Tuning a minibinder against a DUF4926 protein

The target is a DUF4926 domain-containing protein from Gammaproteobacteria, possibly one domain of a longer chain: MCLGCFKSLREYDVVKVITEVKEQPKIEIGDIGTILLIFNNGEAFEVENILNNGDTKWQSTLTRKQIKWVKASE

The starting design is a helical minibinder of 90 residues: MQVSLALQIIRYFVSVLQENGLLTPHIIQKLRGMLQIYREARKKKKLTKEDIDEMQEKAQAIAEETDIVNSPEWIEVQKKVQEEVDKALN

Structure prediction before any mutation:
């Protein structure tokens, strides 16, 4: 069993968008984001994609199914 | 002050709101106002006392709107936040 498939996500973990997010065209599949807040016991996440210059590309609430864990913050 | 303190403060407030079943889409939108303070502090690489005061004003408004301002949980989280702020200032 893949450890990342059932991992409980934590604040500041890095995730990747893996599904289309309807009605939010700035959010593209493959975008990397950082978890800022966790809602509803890990069912929803406030995620931010930060551009190289430090500006925010987007910030949105995403569900667990819309993201995949990439790495812990460090 | 460390910019990460802003997100820690927001997380304390979110925890109390969630435990009380108060994380509606409307309240989440108000929390984004506090997240904006964090994002601006991160961009300027500085968290000021004024930034913290503004976050506290937004938190108080949420507590008043959701009617938890006098609850034991809210009072305790305010104490915890103040303790962390005091540590960061000293």
């Amino acid at each position: 069993m893949c450890l990342g498939c059932f991992k409980s996500l934590r604040e500041y973990d890095v995730v990747k968008v893996i599904t289309e997010v309807k009605e939010q065209p700035k959010i593209e599949i493959g975008d990397i984001g950082t978890i800022l807040l966790i809602f509803n016991n890990g069912e929803a996440f406030e995620v931010e994609n930060i551009l190289n210059n430090g500006d925010t590309k987007w910030q949105s609430t995403l569900t667990r199914k819309q993201i995949k864990w990439v790495k812990a913050s460090e | 002050m460390q910019v990460s303190l802003a997100l820690q403060i927001i997380r304390y407030f979110v925890s109390v709101l969630q435990e009380n079943g108060l994380l509606t889409p409307h309240i989440i939108q108000k929390l984004r106002g506090m997240l904006q303070i964090y994002r601006e502090a991160r961009k300027k690489k500085k968290l000021t006392k004024e930034d913290i005061d503004e976050m506290q004003e937004k938190a108080q408004a949420i507590a008043e709107e959701t009617d938890i301002v006098n609850s034991p949980e809210w009072i305790e989280v305010q104490k915890k936040v103040q303790e962390e702020v005091d540590k960061a200032l000293n």

The site lies mostly on the target's strands. It offers hydrophobic side chains, among them Tyr12, Leu36, Leu37, Phe39 and Ile50, alongside acidic Glu11, Glu46, Glu48 and Asp55 and polar Thr56, Gln59 and Thr61. The binder faces it with its first two helices and the loop between them.

Every structure here is a model, and computation, not measurement, decides whether a mutation strengthens, weakens or maintains predicted binding. Each round mutates the running best, initially the starting design, and is compared with it.

What happens with L7I+R42E? The binder's Leu7, in helix 1, packs on target Tyr12 and Leu36. Its Arg42, in helix 2, forms a salt bridge with target Glu48 and rests against Ile50.

Result: The pair is inferior by the score and is dropped. Ile7 touches only target Tyr12, Glu42 has no lasting contact, and binder Arg39 loses its hydrogen bond to target Gln59, despite some added packing nearby. Replacing a positive charge with a negative one near an acid is a plausible cost, but either mutation could be responsible.

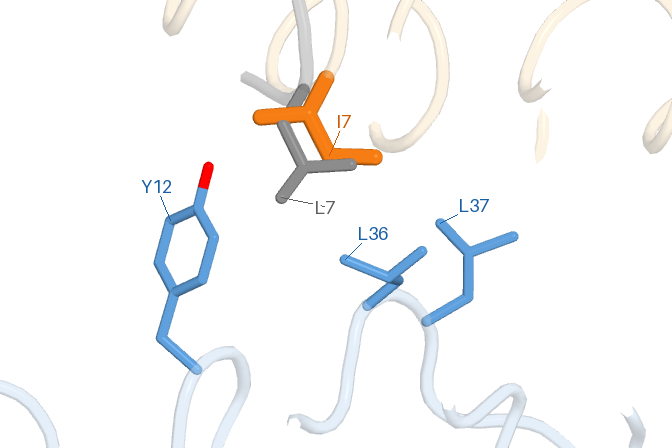
L7I near target Tyr12, Leu36 and Leu37, with the old side chain gray, the new one orange and target residues blue. Dashes in these pictures mark polar contacts in a single prediction; the text follows the consensus of the predictions, so the two can differ.

How does L7N fare? It puts a polar amide of similar size where the binder's leucine meets target Tyr12 and Leu36.

Result: By the score it is far inferior, and the model can no longer place the binder reliably. An amide probably pays to shed its water here and gets little hydrophobic packing in return.

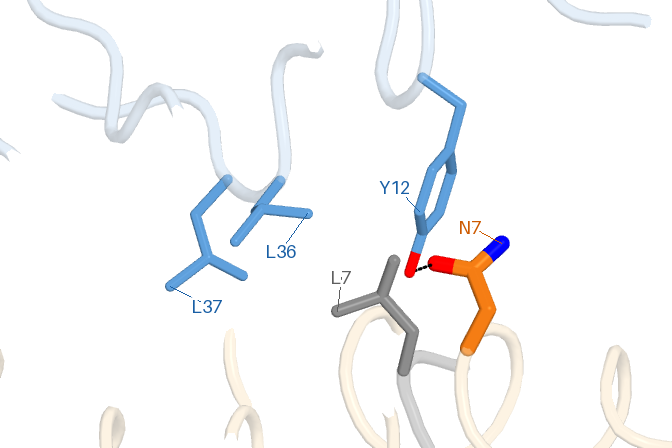
L7N beside target Tyr12, Leu36 and Leu37.

What does Y38E do? The binder's Tyr38, in helix 2, only grazes target Tyr12, Leu36 and Glu48.

Result: This variant is inferior by the score. Glu38 finds no steady partner. Binder Arg11 gains a salt bridge to target Glu11 and a hydrogen bond to Tyr12, while binder Gln18 slips off target Phe39. The ring may shelter the edge of the interface, or the added acid may be unwelcome near target Glu48.

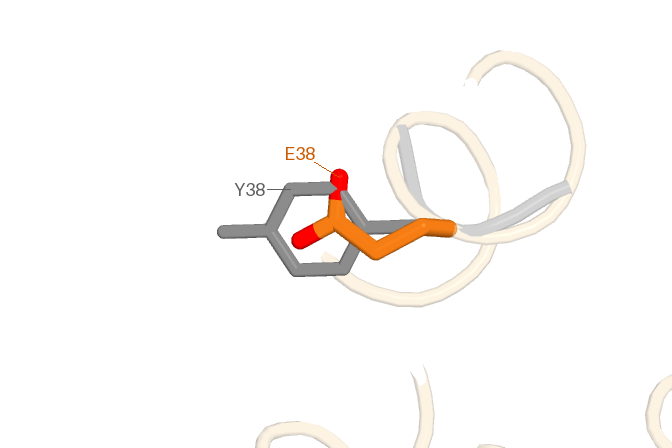
Y38E, with the old binder laid onto the new pose and no target residue near enough to draw.

And L35I+R42F? The binder's Leu35, in helix 2, packs on target Leu36, Leu37 and Glu46, while its Arg42 pairs with target Glu48 and touches Ile50.

Result: The combination is far inferior by the score, with no dependable binding pose. Phenylalanine cannot form a salt bridge and isoleucine branches closer to the backbone than leucine, but this round alone cannot separate their effects.

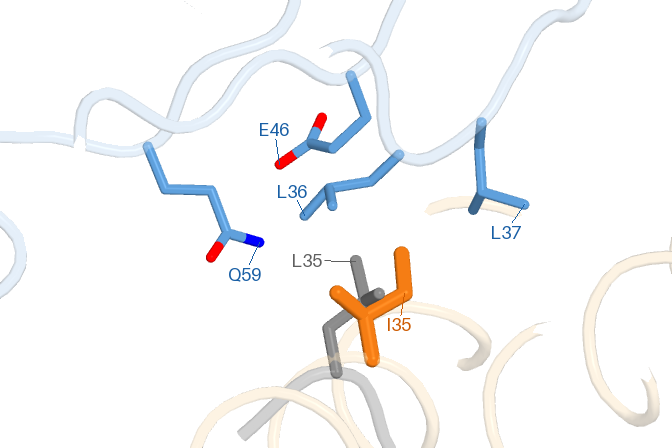
L35I with target Leu36, Leu37, Glu46 and Gln59.

What comes of E19K+W74F? Neither the binder's Glu19, in helix 1, nor its Trp74, in helix 4, holds a steady contact with the target.

Result: The score is about level, and the running best stays. The new residues also make no lasting target contact, which probably explains why a charge reversal and a smaller ring pass unnoticed.

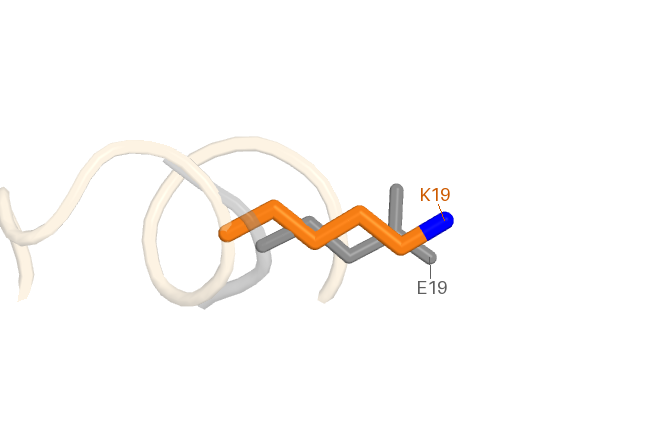
E19K, with no target residue close enough to draw.

How about I10W? The binder's Ile10, in helix 1, packs on target Leu37, and tryptophan offers a much larger hydrophobic surface.

Result: Tryptophan is far inferior by the score and leaves the pose uncertain. The likely reason is that its rigid double ring does not fit the space between helix and strand.

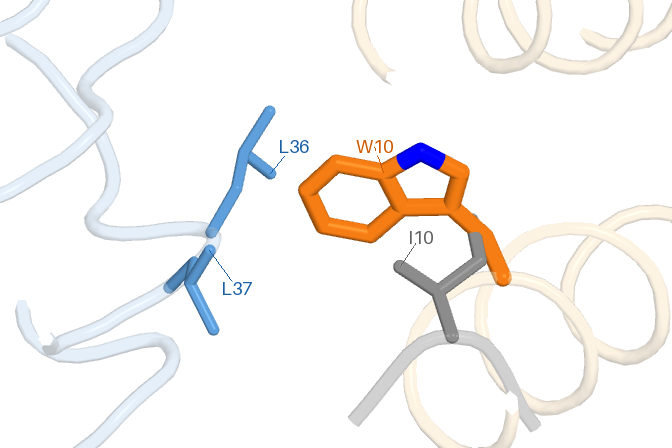
I10W next to target Leu36 and Leu37.

What follows from R42Y alone? A ring with a hydroxyl replaces the binder arginine that reaches target Glu48 and Ile50.

Result: The design is far inferior by the score, and no trustworthy pose emerges. Losing the salt bridge probably matters. Yet the variant with Glu42 also lost it and still docked, so the ring's bulk or shape may add to the cost.

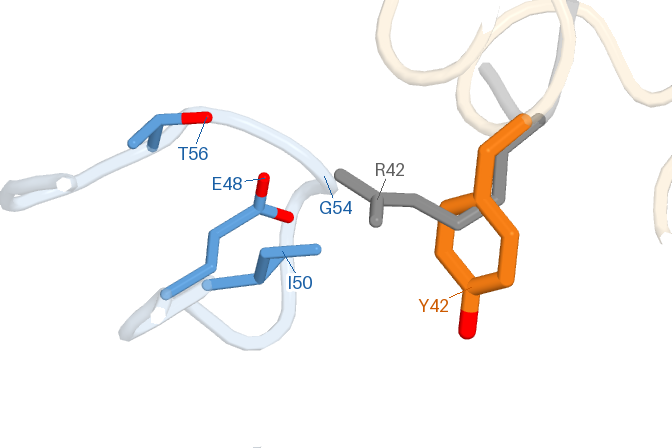
R42Y among target Glu48, Ile50, Gly54 and Thr56.

Where does Q18L+Y38W lead? The binder's Gln18, in helix 1, packs on target Phe39 and hydrogen-bonds to the backbone of Asn40. Its Tyr38 lightly brushes target Tyr12, Leu36 and Glu48.

Result: By the score this pair is far inferior, and the binder has no settled placement. Leucine's side chain cannot make the backbone hydrogen bond, and tryptophan may crowd the interface. Either or both could account for the loss.

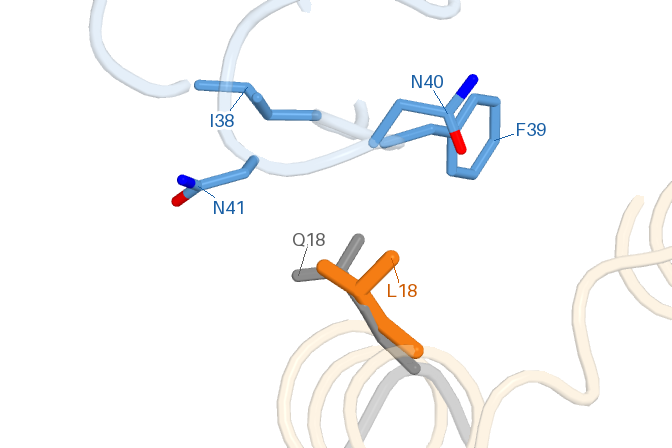
Q18L near target Ile38, Phe39, Asn40 and Asn41.

What does L35I do by itself? Again, the binder's leucine lies against target Leu36, Leu37 and Glu46.

Result: It is roughly equal by the score and is not carried forward. Ile35 keeps target Leu37 and Glu46 but gives up Leu36, while binder Arg39 gains a hydrogen bond to target Thr56. This tolerance suggests that R42F was the main trouble when the two came together.

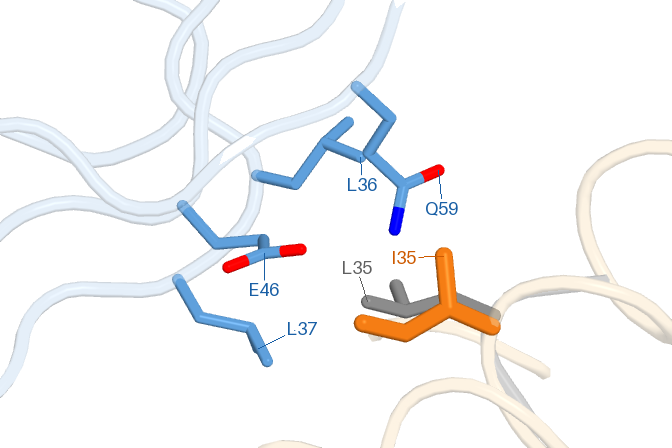
L35I facing target Leu36, Leu37, Glu46 and Gln59.

How does R11Y turn out? The binder's Arg11, in helix 1, lies against target Glu11 and hydrogen-bonds to the backbone of Leu36.

Result: Tyrosine proves far inferior by the score, with no convincing pose. Arginine can bend to reach a backbone carbonyl while holding positive charge near an acid, a double role that a stiff, neutral ring probably cannot fill.

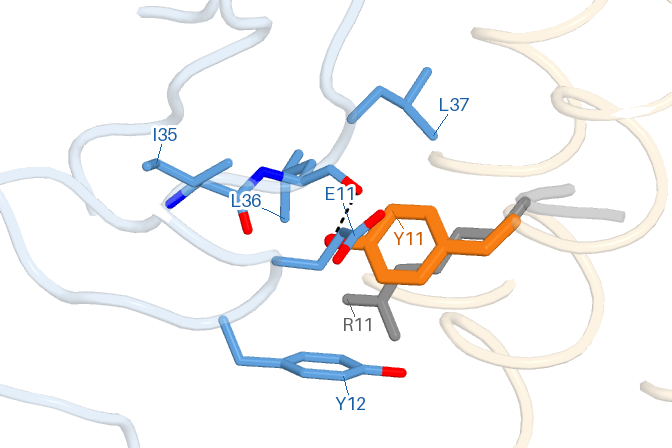
R11Y with target Glu11, Tyr12, Ile35, Leu36 and Leu37.

What about I10V+R42I? The binder's Ile10 touches target Leu37, and its Arg42 meets target Glu48 and Ile50.

Result: Far inferior by the score, this variant cannot be docked with confidence. Valine may leave a gap, and isoleucine supplies no charge for target Glu48. Neither is tested alone, though every design with an uncharged, hydrophobic residue at binder position 42 has lost its pose.

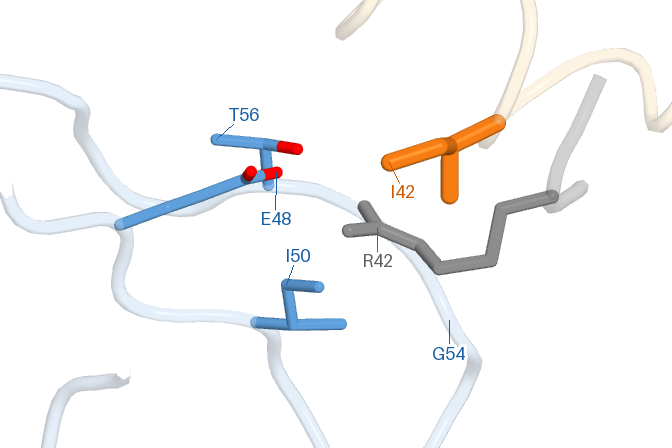
R42I beside target Glu48, Ile50, Gly54 and Thr56.

And R11E+L35I? The binder's Arg11 contacts target Glu11 and the Leu36 backbone, and its Leu35 packs on target Leu36, Leu37 and Glu46.

Result: The score marks it as far inferior, and the pose is unresolved. Since L35I alone changed little, suspicion falls on R11E, which removes a hydrogen-bond donor and would set an acid beside the target's own Glu11.

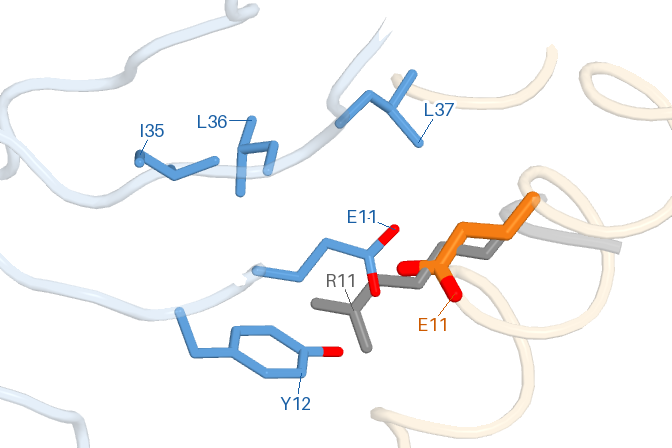
R11E near target Glu11, Tyr12, Ile35, Leu36 and Leu37.

What is the effect of R39K? The binder's Arg39, in helix 2, packs on target Glu48 and Gln59 and hydrogen-bonds to Gln59.

Result: Lysine is superior by the score, and R39K enters the running best. Lys39 hydrogen-bonds to both target Thr56 and Gln59, while binder Leu35 loses touch with target Glu46. The compact amino group may fit between these polar residues better than arginine's broad tip, while keeping the positive charge.

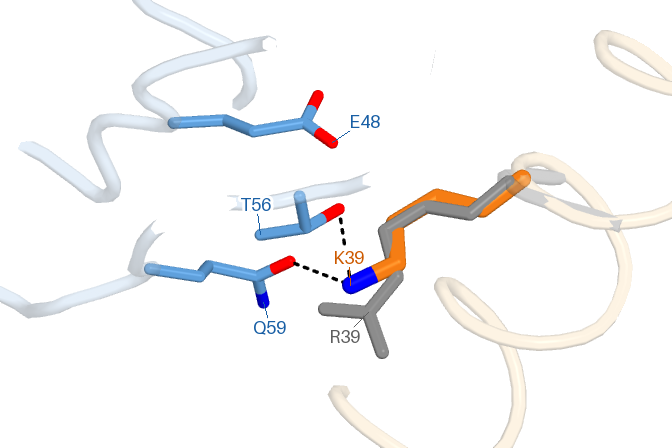
R39K with target Glu48, Thr56 and Gln59.

How does I10F+L35V compare? The binder's Ile10 packs on target Leu37, and its Leu35 now rests on target Leu36 and Leu37. One side chain grows as the other shrinks.

Result: The pair is far inferior by the score and yields no reliable pose. Phenylalanine may crowd the site, as tryptophan seemed to, and valine may be too short. Their shares remain unknown.

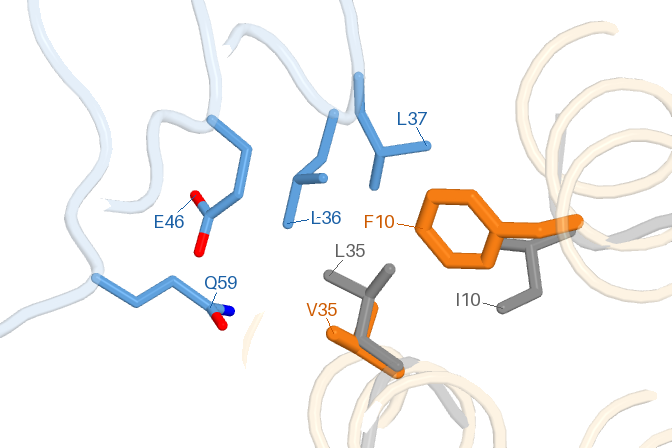
L35V and I10F, with the variant laid onto the earlier design's pose, near target Leu36, Leu37, Glu46 and Gln59.

What happens with K39E? The binder's Lys39 hydrogen-bonds to target Thr56 and Gln59, and glutamate reverses its charge.

Result: By the score, glutamate is far inferior. Glu39 still bonds to target Thr56 but sits close to the like-charged Glu48. Helix 2 picks up some contacts, yet binder Val14 leaves target Leu37, and binder Gln18 and Ile28 leave target Phe39. Repulsion plausibly shifts the binder and loosens this distant packing.

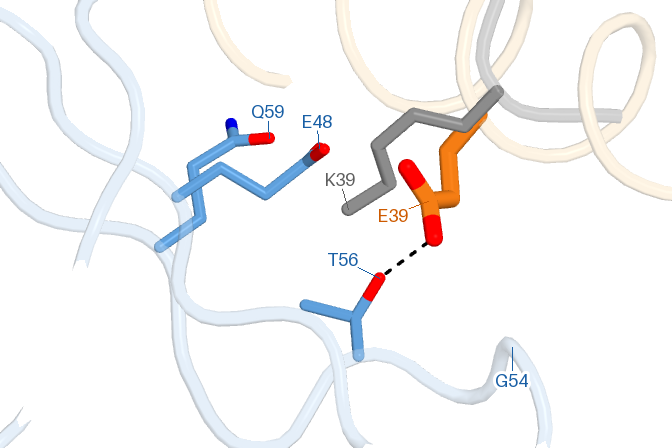
K39E among target Glu48, Gly54, Thr56 and Gln59.

What does L23I bring? The binder's Leu23, in the loop between helices 1 and 2, packs on target Phe39.

Result: This design is superior by the score and becomes the running best, with Lys39 retained. Ile23 stays on target Phe39, and binder Leu31 now joins it there. The altered branching may let the hydrophobic side chains settle more snugly around the ring.

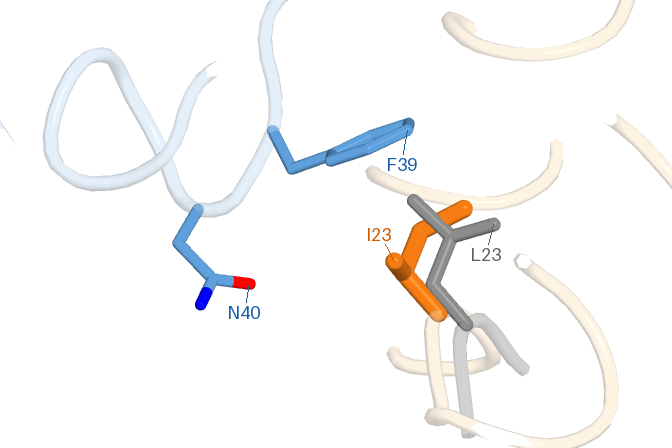
L23I next to target Phe39 and Asn40.

And L7Y+I28V? The binder's Leu7 at this point packs only on target Tyr12, and its Ile28, in helix 2, packs on target Phe39.

Result: The pair is superior by the score, and both mutations are kept. Tyr7 stays on target Tyr12 and adds a hydrogen bond to the Leu36 backbone, Val28 remains on Phe39, and binder Tyr38 gains a hydrogen bond to target Tyr12. In exchange, binder Ile10 leaves target Leu37, Val14 leaves target Phe39, and Gln18 loses its bond to target Asn40. Tyrosine may succeed where asparagine did not because it combines packing with a polar tip, but neither mutation can be credited alone.

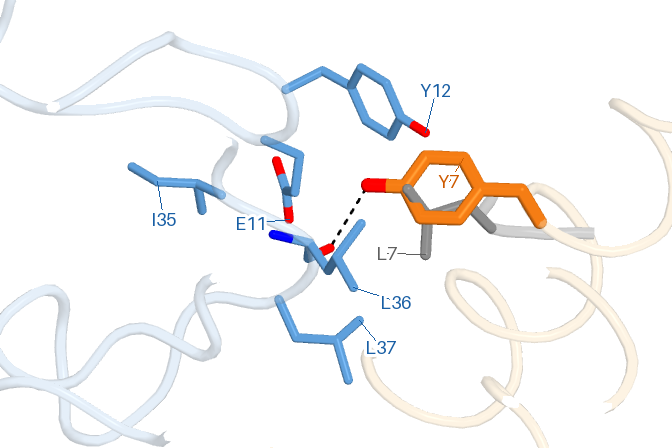
L7Y with target Glu11, Tyr12, Ile35, Leu36 and Leu37.

The overall best design carries L7Y+L23I+I28V+R39K. It is far superior to the start by the score, and its interface is predicted with confidence.

Its sequence is: MQVSLAYQIIRYFVSVLQENGLITPHIVQKLRGMLQIYKEARKKKKLTKEDIDEMQEKAQAIAEETDIVNSPEWIEVQKKVQEEVDKALN

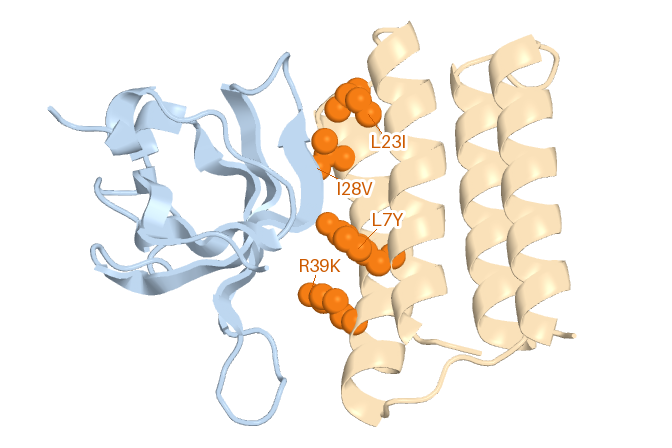
The final complex, with the target pale blue, the binder pale orange and side chains that differ from the start as orange spheres.

What, then, does this target want? The predictions favor a closely fitted hydrophobic patch over target Leu36, Leu37 and Phe39, supplied by binder Val14, Ile23, Val28, Leu31 and Leu35, with isoleucine also tolerated at 35. Beside it, binder Gln18 packs on target Phe39 and, in the final model, bonds to the Ile38 backbone. Against target Tyr12, the best design places a tyrosine at binder position 7 for packing and another at 38 for a hydrogen bond.

Around that patch, the predictions favor long, positive side chains. Binder Arg11 pairs with target Glu11, Arg32 with Glu46, Lys39 and Arg42 with Glu48, and Lys43 with Asp55, although positions 32 and 43 were never varied. Lysine is preferred at binder position 39, where it also reaches target Thr56 and Gln59.

On the binder, the predictions argue against acids at 38 and 39, and probably at 11 and 42. They also disfavor tyrosine at 11, aromatic or aliphatic replacements at 42, a short polar residue at 7 and a bulky ring at 10, where isoleucine remains the safest choice.